# Design review: a minibinder against CsoR

The target was the copper-sensing transcriptional repressor CsoR from Bacillota.

Target sequence: MSEKHTHNHNHKNTKAVVNRLSRAIGHLEAVKKMVEEGRDCSEVLIQVSAVKSAINNIGKIILKDHIENCVVDAIETGDEEVVKQLNQAIDKFIK

Starting binder: GLRRQSRHARRVYARQLRALAAWLETGDEGIVRRAKADAIRYFREAGDRRALRRVERAARELPPMNYFQTAFELLGPRYFRLRRLAQ

Co-folded model of the target and the binder:
């Protein structure tokens, strides 16, 4: 997660995550149109699977950045609250 | 003593987190294998047979994310319990 920065976090990873989200949103909108048009179920499922994979990869990037930027140092200093919050985030992401 | 055990548990926990972050970025299964060995060594040296059996099973049977979840669950009580005693 970001630290005290300017109003918009201009980290490379933040822009990369937003760009990947934008592509996934557009892809999912296209899949929605395929369903509305009655396209073949197997074609739709292939596209849904691709969007699912893209979203999962986005989640991995966000979690990795959270661990690297905010959490490891807090754990080494013994910040119990941050560790509990991290465990909760991991639990929700895995499922 | 207890403070040394707490520092050791804290360091192992941090290494597991760094391994998770590195694996999330690279997909390198070698990172996961080394993290598993590190956790197993810790619980073996700590003499915690129940935790050792759990972490060994998780290391063999679970996908990497679920392995890490198990490792954090087992390390947390040693990390937090020992720290409270140092106060």
């Amino acid at each position: 997660m970001s630290e005290k920065h300017t109003h918009n976090h201009n980290h490379k990873n933040t822009k990369a995550v937003v760009n990947r989200l934008s592509r996934a949103i557009g892809h999912l909108e296209a899949v929605k149109k395929m369903v509305e048009e009655g396209r073949d179920c197997s074609e739709v499922l292939i596209q849904v699977s691709a969007v699912k994979s893209a979203i999962n990869n986005i989640g991995k990037i966000i979690l990795k950045d959270h661990i690297e930027n905010c959490v490891v140092d807090a754990i080494e200093t013994g910040d119990e609250e941050v560790v509990k919050q991290l465990n909760q985030a991991i639990d929700k992401f895995i499922k | 003593g207890l403070r040394r055990q707490s520092r050791h548990a804290r360091r192992v926990y941090a290494r597991q987190l760094r391994a998770l972050a590195a694996w999330l970025e690279t997909g390198d299964e070698g990172i996961v294998r080394r993290a598993k060995a590190d956790a197993i060594r810790y619980f073996r040296e700590a003499g915690d047979r129940r935790a050792l059996r759990r972490v060994e099973r998780a290391a063999r049977e679970l996908p990497p994310m679920n392995y890490f979840q198990t490792a954090f669950e087992l390390l947390g009580p040693r990390y937090f319990r020992l720290r409270r005693l140092a106060q």

Nothing was measured in the laboratory; all structures and effects on binding were computed predictions.

## 1. Gln69→Met

Gln69, on binder helix 4, hydrogen-bonded to target Asp91 and packed against Ile94. Methionine left predicted binding about the same, and the starting design remained the incumbent. The new side chain touched both target residues without the hydrogen bond, so packing may have compensated for it.

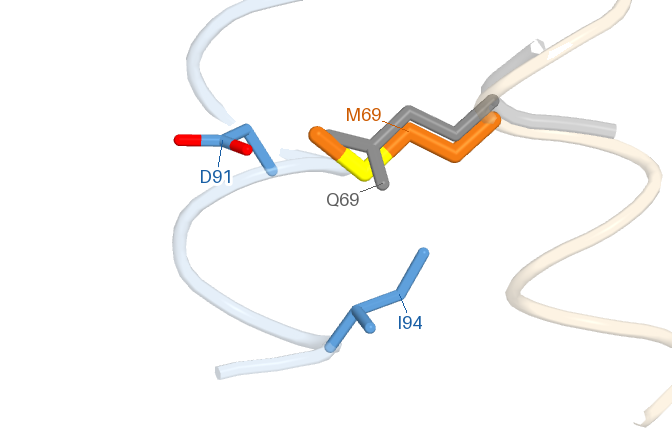
Gln69→Met beside target Asp91 and Ile94, with the old side chain gray, the new one orange and target residues blue. Here and below, any dashes link polar atoms that lie close in one sampled model; the discussion ignores those that don't recur across predictions.

## 2. Arg10→Tyr

On binder helix 1, Arg10 lay against target Glu76. Predicted binding was essentially unchanged with tyrosine, which was not kept. Tyr10 packed against target Ala74 and Ile75 and hydrogen-bonded to their backbone, while binder Tyr79 lost its bond to Ile75. Gain and loss may have cancelled.

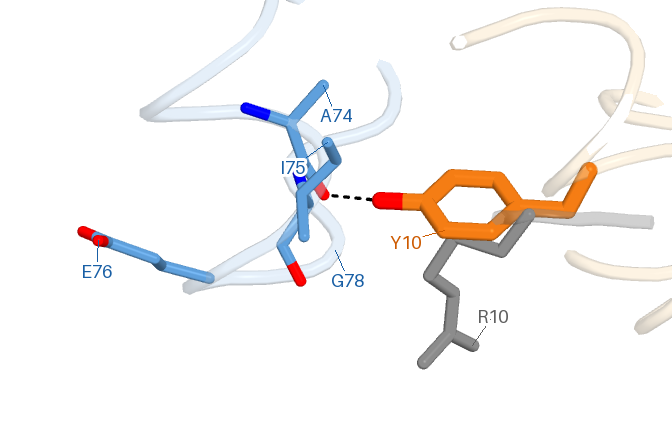
Arg10→Tyr with target Ala74, Ile75 and Glu76.

## 3. Leu17→Asn

Leu17 of binder helix 1 contacted target Ile75 and Leu86. Asparagine weakened predicted binding and was dropped. The variant could not be placed reliably on the target, plausibly because a polar amide is costly to bury among hydrocarbon side chains.

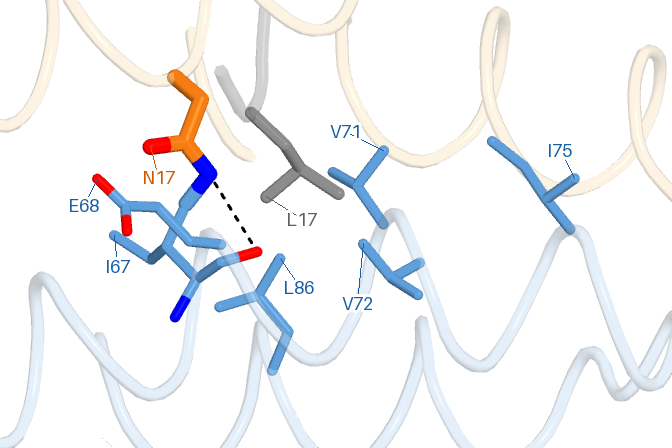
Leu17→Asn among target Ile67, Val71, Ile75 and Leu86.

## 4. Leu20→Lys

One turn along, binder Leu20 rested on target Ile67. With lysine, predicted binding was weaker, and the incumbent stood. No dependable pose emerged; a charge probably suited this nonpolar contact poorly.

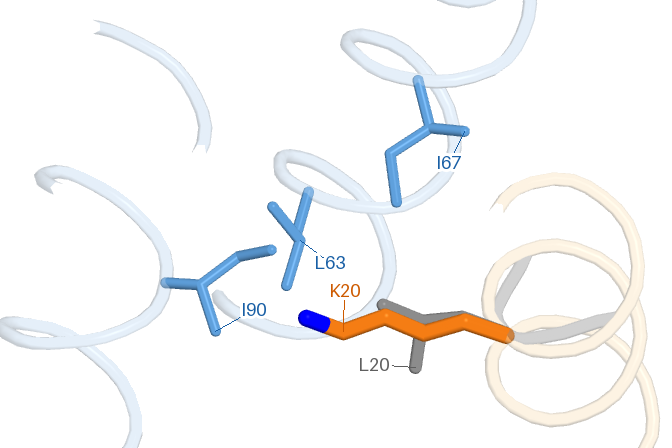
Leu20→Lys, overlaid on the incumbent's pose, near target Leu63, Ile67 and Ile90.

## 5. Leu24→Ser

Binder Leu24, also on helix 1, packed against target Lys60, Leu63 and Lys64. The serine variant was predicted to bind more weakly and was set aside. Its placement was uncertain. Small, polar serine presumably could not cover the target leucine and the hydrocarbon stems of the lysines.

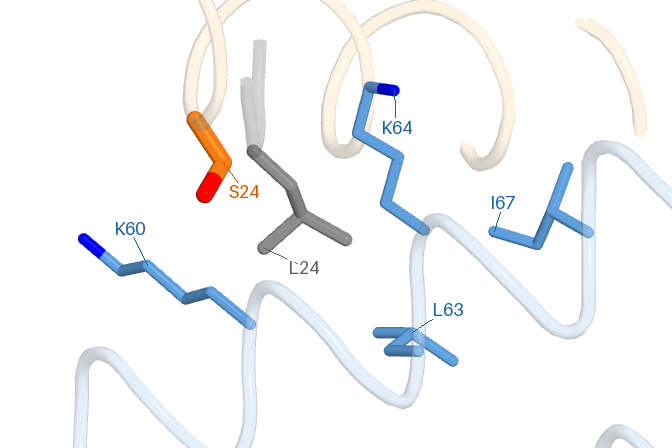
Leu24→Ser facing target Lys60, Leu63 and Lys64.

## 6. Arg18→Glu, Asn66→Ile and Tyr79→Val

Arg18, on binder helix 1, touched target Val72 and formed a salt bridge with Glu76. On binder helix 4, Asn66 grazed target Ile94, and Tyr79 hydrogen-bonded to the target backbone at Ile75 and Gly78. Together the mutations weakened predicted binding, and none was kept. The pose was unresolved. Charge repulsion from target Glu76 or loss of the tyrosine's hydrogen bonds could have contributed, but the effects were not separated.

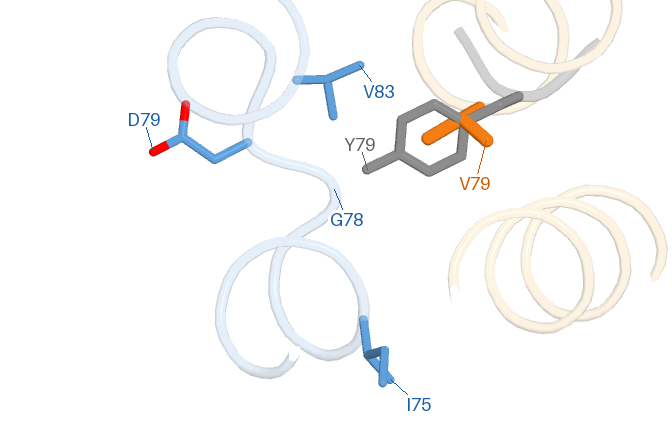
Tyr79→Val near target Ile75, Gly78 and Val83.

## 7. Phe72→Ile

Phe72, on binder helix 4, leaned on target Ile90. Isoleucine made predicted binding much stronger, and this variant became the incumbent.

Ile72 itself only brushed target Asn87 and Ile90. However, binder Met65 and Gln69 now reached Ile90, and binder Leu17 reached target Val71. Removing the bulky ring may have let the helices settle more snugly on the hydrophobic surface. The gain came despite several losses: binder Tyr13's hydrogen bond to target Asn87, and both binder Ala14's contact and binder Arg18's salt bridge with target Glu76.

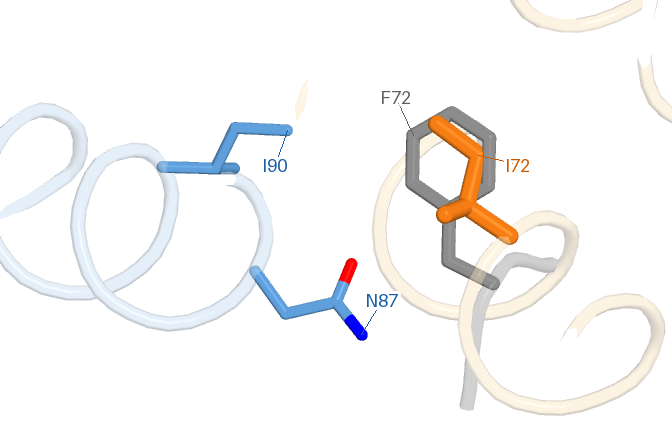
Phe72→Ile beside target Asn87 and Ile90.

## 8. Gln69→Met

In the new incumbent, binder Gln69 touched target Ile90 and Ile94 and hydrogen-bonded to Asp91. Predicted binding became much weaker with methionine, so glutamine stayed. Met69 packed against the same residues but lacked the hydrogen bond. That loss had been tolerated in variant 1, so the contacts alone did not explain the drop.

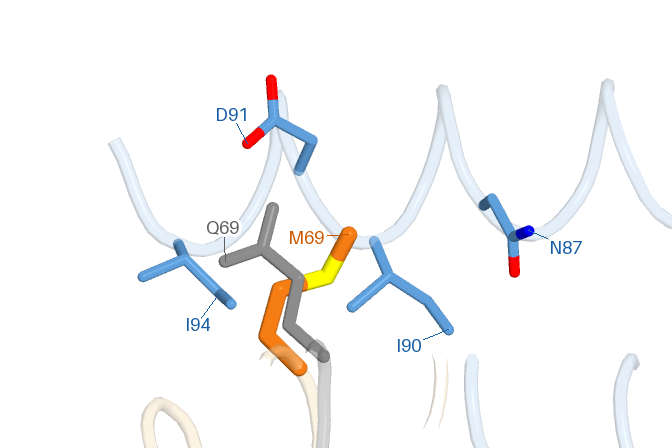
Gln69→Met with target Ile90, Asp91 and Ile94.

## 9. Leu17→Val, Ile72→Val and Glu73→Gln

Binder Leu17 sat against target Ile67, Val71 and Ile75. On binder helix 4, Ile72 and Glu73 both skimmed target Asn87, the former also skimming Ile90. The combination gave much weaker predicted binding and was discarded.

Val17 touched target Ile67 and Leu86, Val72 packed against target Asn87 and Ile90 with a backbone hydrogen bond to Asn87, and Gln73 grazed target Asp91. Binder Tyr13 gained contacts, but binder Met65 lost target Ile90 and binder Gln69 lost its bond to target Asp91. The shorter side chains may jointly have shifted the fit.

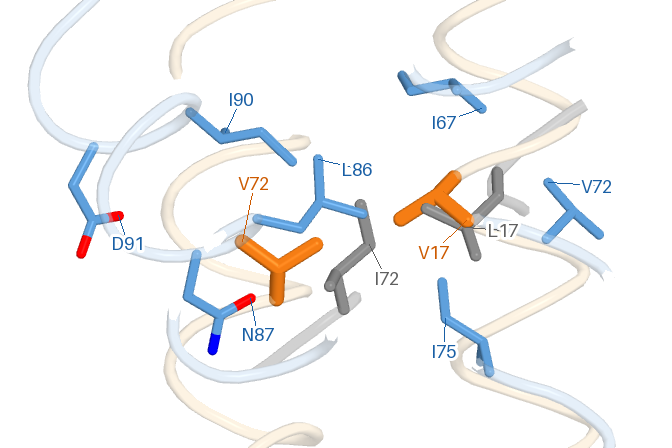
Leu17→Val and Ile72→Val with target Ile67, Leu86, Asn87 and Ile90.

## 10. Ala21→Trp

Ala21, on binder helix 1, was tucked against target Lys64, Ile67 and Glu68. Tryptophan weakened predicted binding sharply and was not retained. The model found no convincing arrangement, probably because the indole needed far more room than this close approach offered.

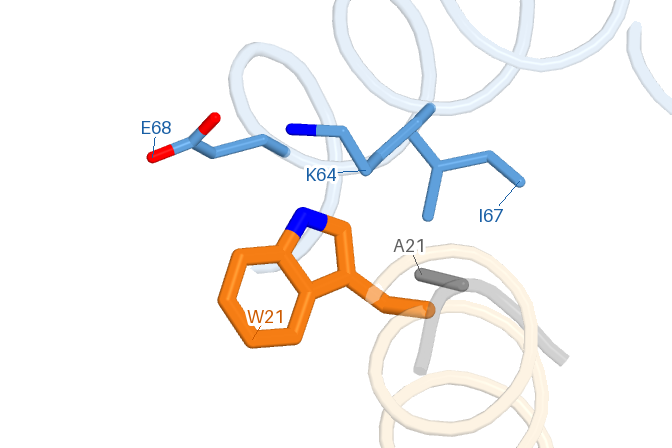
Ala21→Trp beside target Lys64, Ile67 and Glu68.

## 11. Leu20→Phe, Leu24→Asn and Glu25→Trp

Binder Leu20 contacted target Ile67, and binder Leu24 covered target Lys60, Leu63 and Lys64. Its neighbor Glu25 touched target Lys64, close to the like-charged Glu68. Predicted binding was far weaker, leaving the incumbent in place. Without a trustworthy pose, crowding by the aromatic rings and loss of Leu24's packing were both plausible causes.

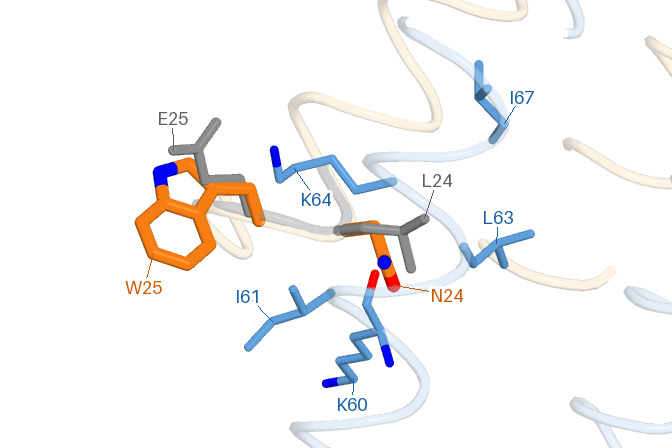
Leu24→Asn and Glu25→Trp, overlaid on the incumbent's pose, near target Lys60, Leu63 and Lys64.

## 12. Arg10→Gln, Tyr13→Leu and Asn66→Gln

On binder helix 1, Arg10 and Tyr13 both touched target Ile75, and the tyrosine also met target Val83. Binder Asn66 scarcely reached target Ile94. Predicted binding grew stronger, and all three mutations joined Ile72 in a new incumbent.

Gln10 and Leu13 stayed on target Ile75, while the longer Gln66 packed against target Ile94. Binder Met65 gained target Phe93 and binder Ile72 settled onto target Asn87, although binder Gln69 lost Ile94. Better packing along helix 4 may have helped, but no single mutation could be credited.

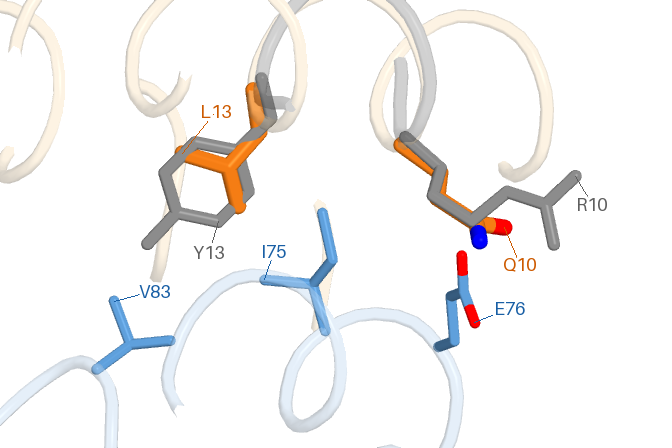
Arg10→Gln and Tyr13→Leu with target Ile75, Glu76 and Val83.

## 13. Gln69→Met

Binder Gln69 now lay against target Ile90 and Asp91, still hydrogen-bonded to the latter. Methionine made little difference to predicted binding and was not adopted. It kept that packing and traded the Asp91 bond for a backbone hydrogen bond to target Asn87, while binder Leu17 lost target Ile67. This mutation's cost apparently depended on the surrounding sequence.

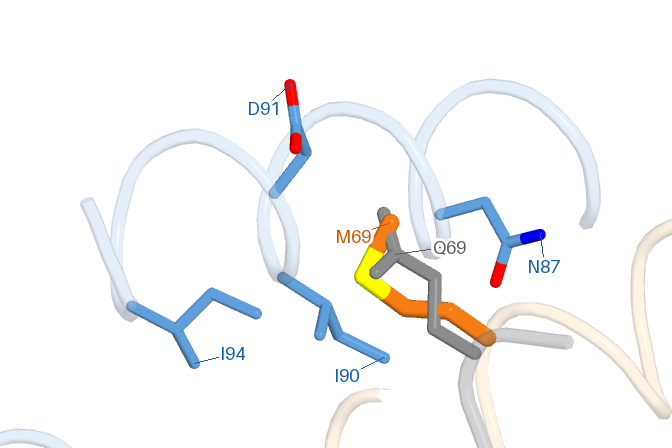
Gln69→Met near target Asn87, Ile90 and Asp91.

## 14. Leu24→Lys, Glu25→Leu and Glu73→Asp

Binder Leu24 and Glu25 lay on the patch around target Lys64, and binder Glu73 lightly touched target Asn87. This variant was predicted to bind much more weakly and was rejected. Its binding geometry was unclear. Placing a lysine beside target Lys60 and Lys64 may have caused repulsion, though the other mutations could have contributed.

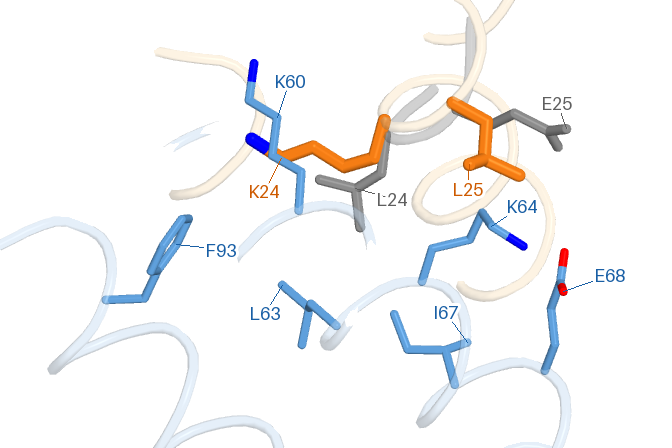
Leu24→Lys and Glu25→Leu, overlaid on the incumbent's pose, near target Lys60, Lys64 and Glu68.

## 15. Gln10→His

Binder Gln10 rested against target Ile75. Predicted binding held steady with histidine, and the incumbent kept glutamine. His10 made the same contact, suggesting that this position accepted varied side chains.

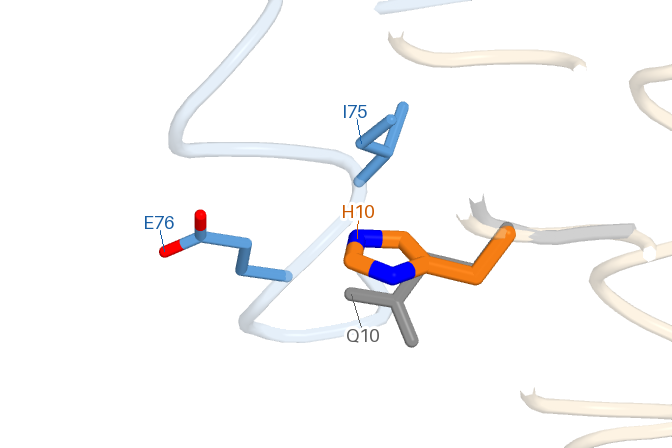
Gln10→His beside target Ile75 and Glu76.

## 16. Gly30→Arg

Gly30, on binder helix 2, had no persistent contact with the target. Arginine had no appreciable effect on predicted binding and was not carried forward. It found no lasting partner either, probably because it lay away from the interface.

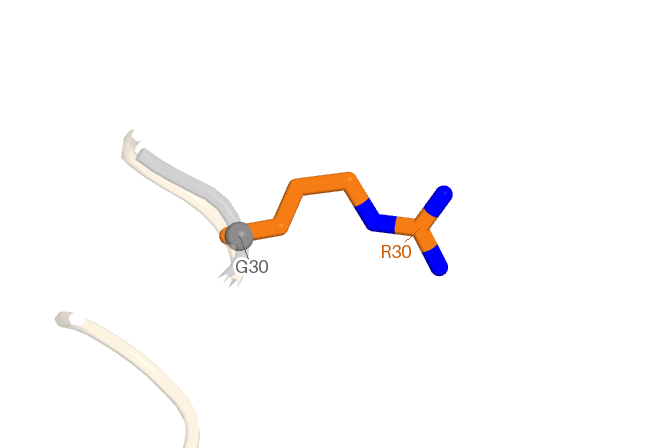
Gly30→Arg, with no target residue near enough to draw.

## 17. Leu24→Phe, Glu25→Ala and Arg84→Asp

Binder Leu24 and Glu25 both met target Lys64, while Arg84 on binder helix 4 formed a salt bridge with target Glu80. Much weaker predicted binding followed, and the incumbent was retained. No reliable complex was modelled. Aspartate might have repelled target Glu80, and phenylalanine might have fitted the leucine's site poorly.

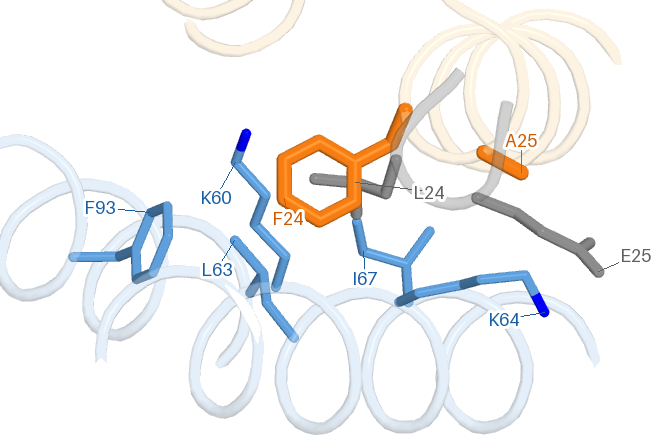
Leu24→Phe and Glu25→Ala with target Lys60, Leu63 and Lys64.

## 18. Gln10→Leu, Glu73→Asp and Tyr79→Trp

Binder Gln10 and Tyr79 both packed against target Ile75, with the tyrosine also hydrogen-bonded to its backbone. Binder Glu73 grazed target Asn87. The mutations greatly weakened predicted binding and were dropped.

Leu10 and Asp73 kept their predecessors' contacts, but Trp79 moved onto target Ala74 and Gly78 without the hydrogen bond. Binder Leu13 and Leu17 lost target Ile75, and binder Arg18 lost target Val72. The larger ring may have displaced helix 1, although it was never tested alone.

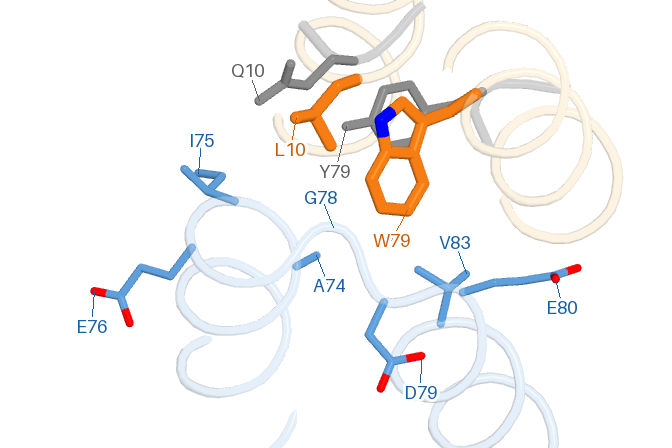
Tyr79→Trp and Gln10→Leu around target Ala74, Ile75 and Gly78.

## 19. Leu13→Val, Leu24→Met and Phe80→Gln

Binder Leu13 touched target Ile75, and binder Leu24 covered target Lys60, Leu63 and Lys64. Phe80, on binder helix 4, spread across target Gly78, Asp79, Glu80 and Val83. Predicted binding was much weaker, so the incumbent stayed. The variant had no well-defined pose. Losing the broad aromatic contact was one possible cause, inseparable from the two leucine replacements.

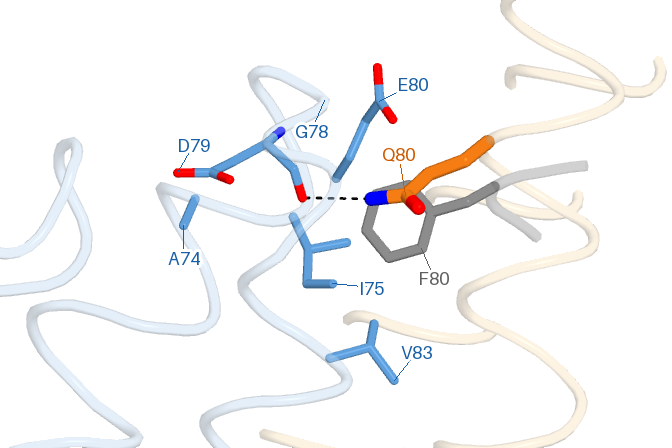
Phe80→Gln with target Gly78, Asp79, Glu80 and Val83.

## The final design

Variant 12 was the best overall, with much stronger predicted binding than the start and a confidently modelled interface. It carried Arg10→Gln, Tyr13→Leu, Asn66→Gln and Phe72→Ile.

Final binder: GLRRQSRHAQRVLARQLRALAAWLETGDEGIVRRAKADAIRYFREAGDRRALRRVERAARELPPMQYFQTAIELLGPRYFRLRRLAQ

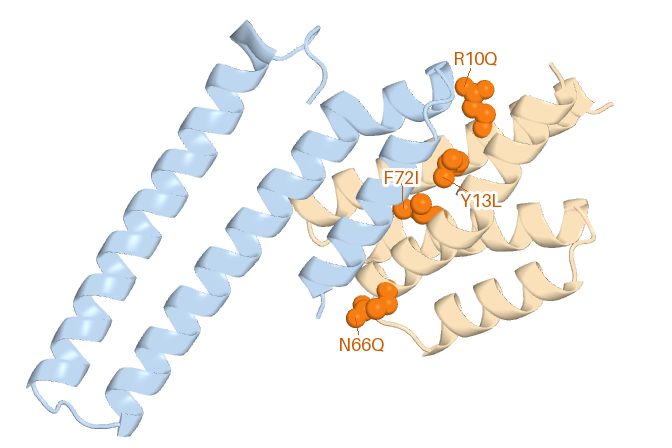
The final complex, with the target pale blue, the binder pale orange and side chains that differ from the start as orange spheres.

## What this target wants from a binder

The predictions favored close nonpolar packing from two binder helices. On helix 1, that meant leucines at 17, 20 and 24, covering target Leu63, Ile67, Val71 and Ile75, with a small alanine at 21. On helix 4, Met65 covered target Ile90, Phe93 and Ile94, and isoleucine in place of phenylalanine at 72 gave the only large predicted gain. Binder Gln10, Leu13 and Gln66 were favored as a set, though position 10 alone was tolerant.

The favored binder also kept Tyr79 bonded to the backbone of target Ile75, Phe80 and Arg83 against the target loop at Gly78, and Arg84 paired with target Glu80; none of these was tested individually. Binder Gln69 supplied a hydrogen bond to target Asp91, and methionine never improved on it.

The predictions argued against polar or charged replacements for binder leucines 17, 20 and 24, and against bulk at 21. Every variant that altered Leu24, Tyr79 or Phe80 had weaker predicted binding, though most carried other mutations too.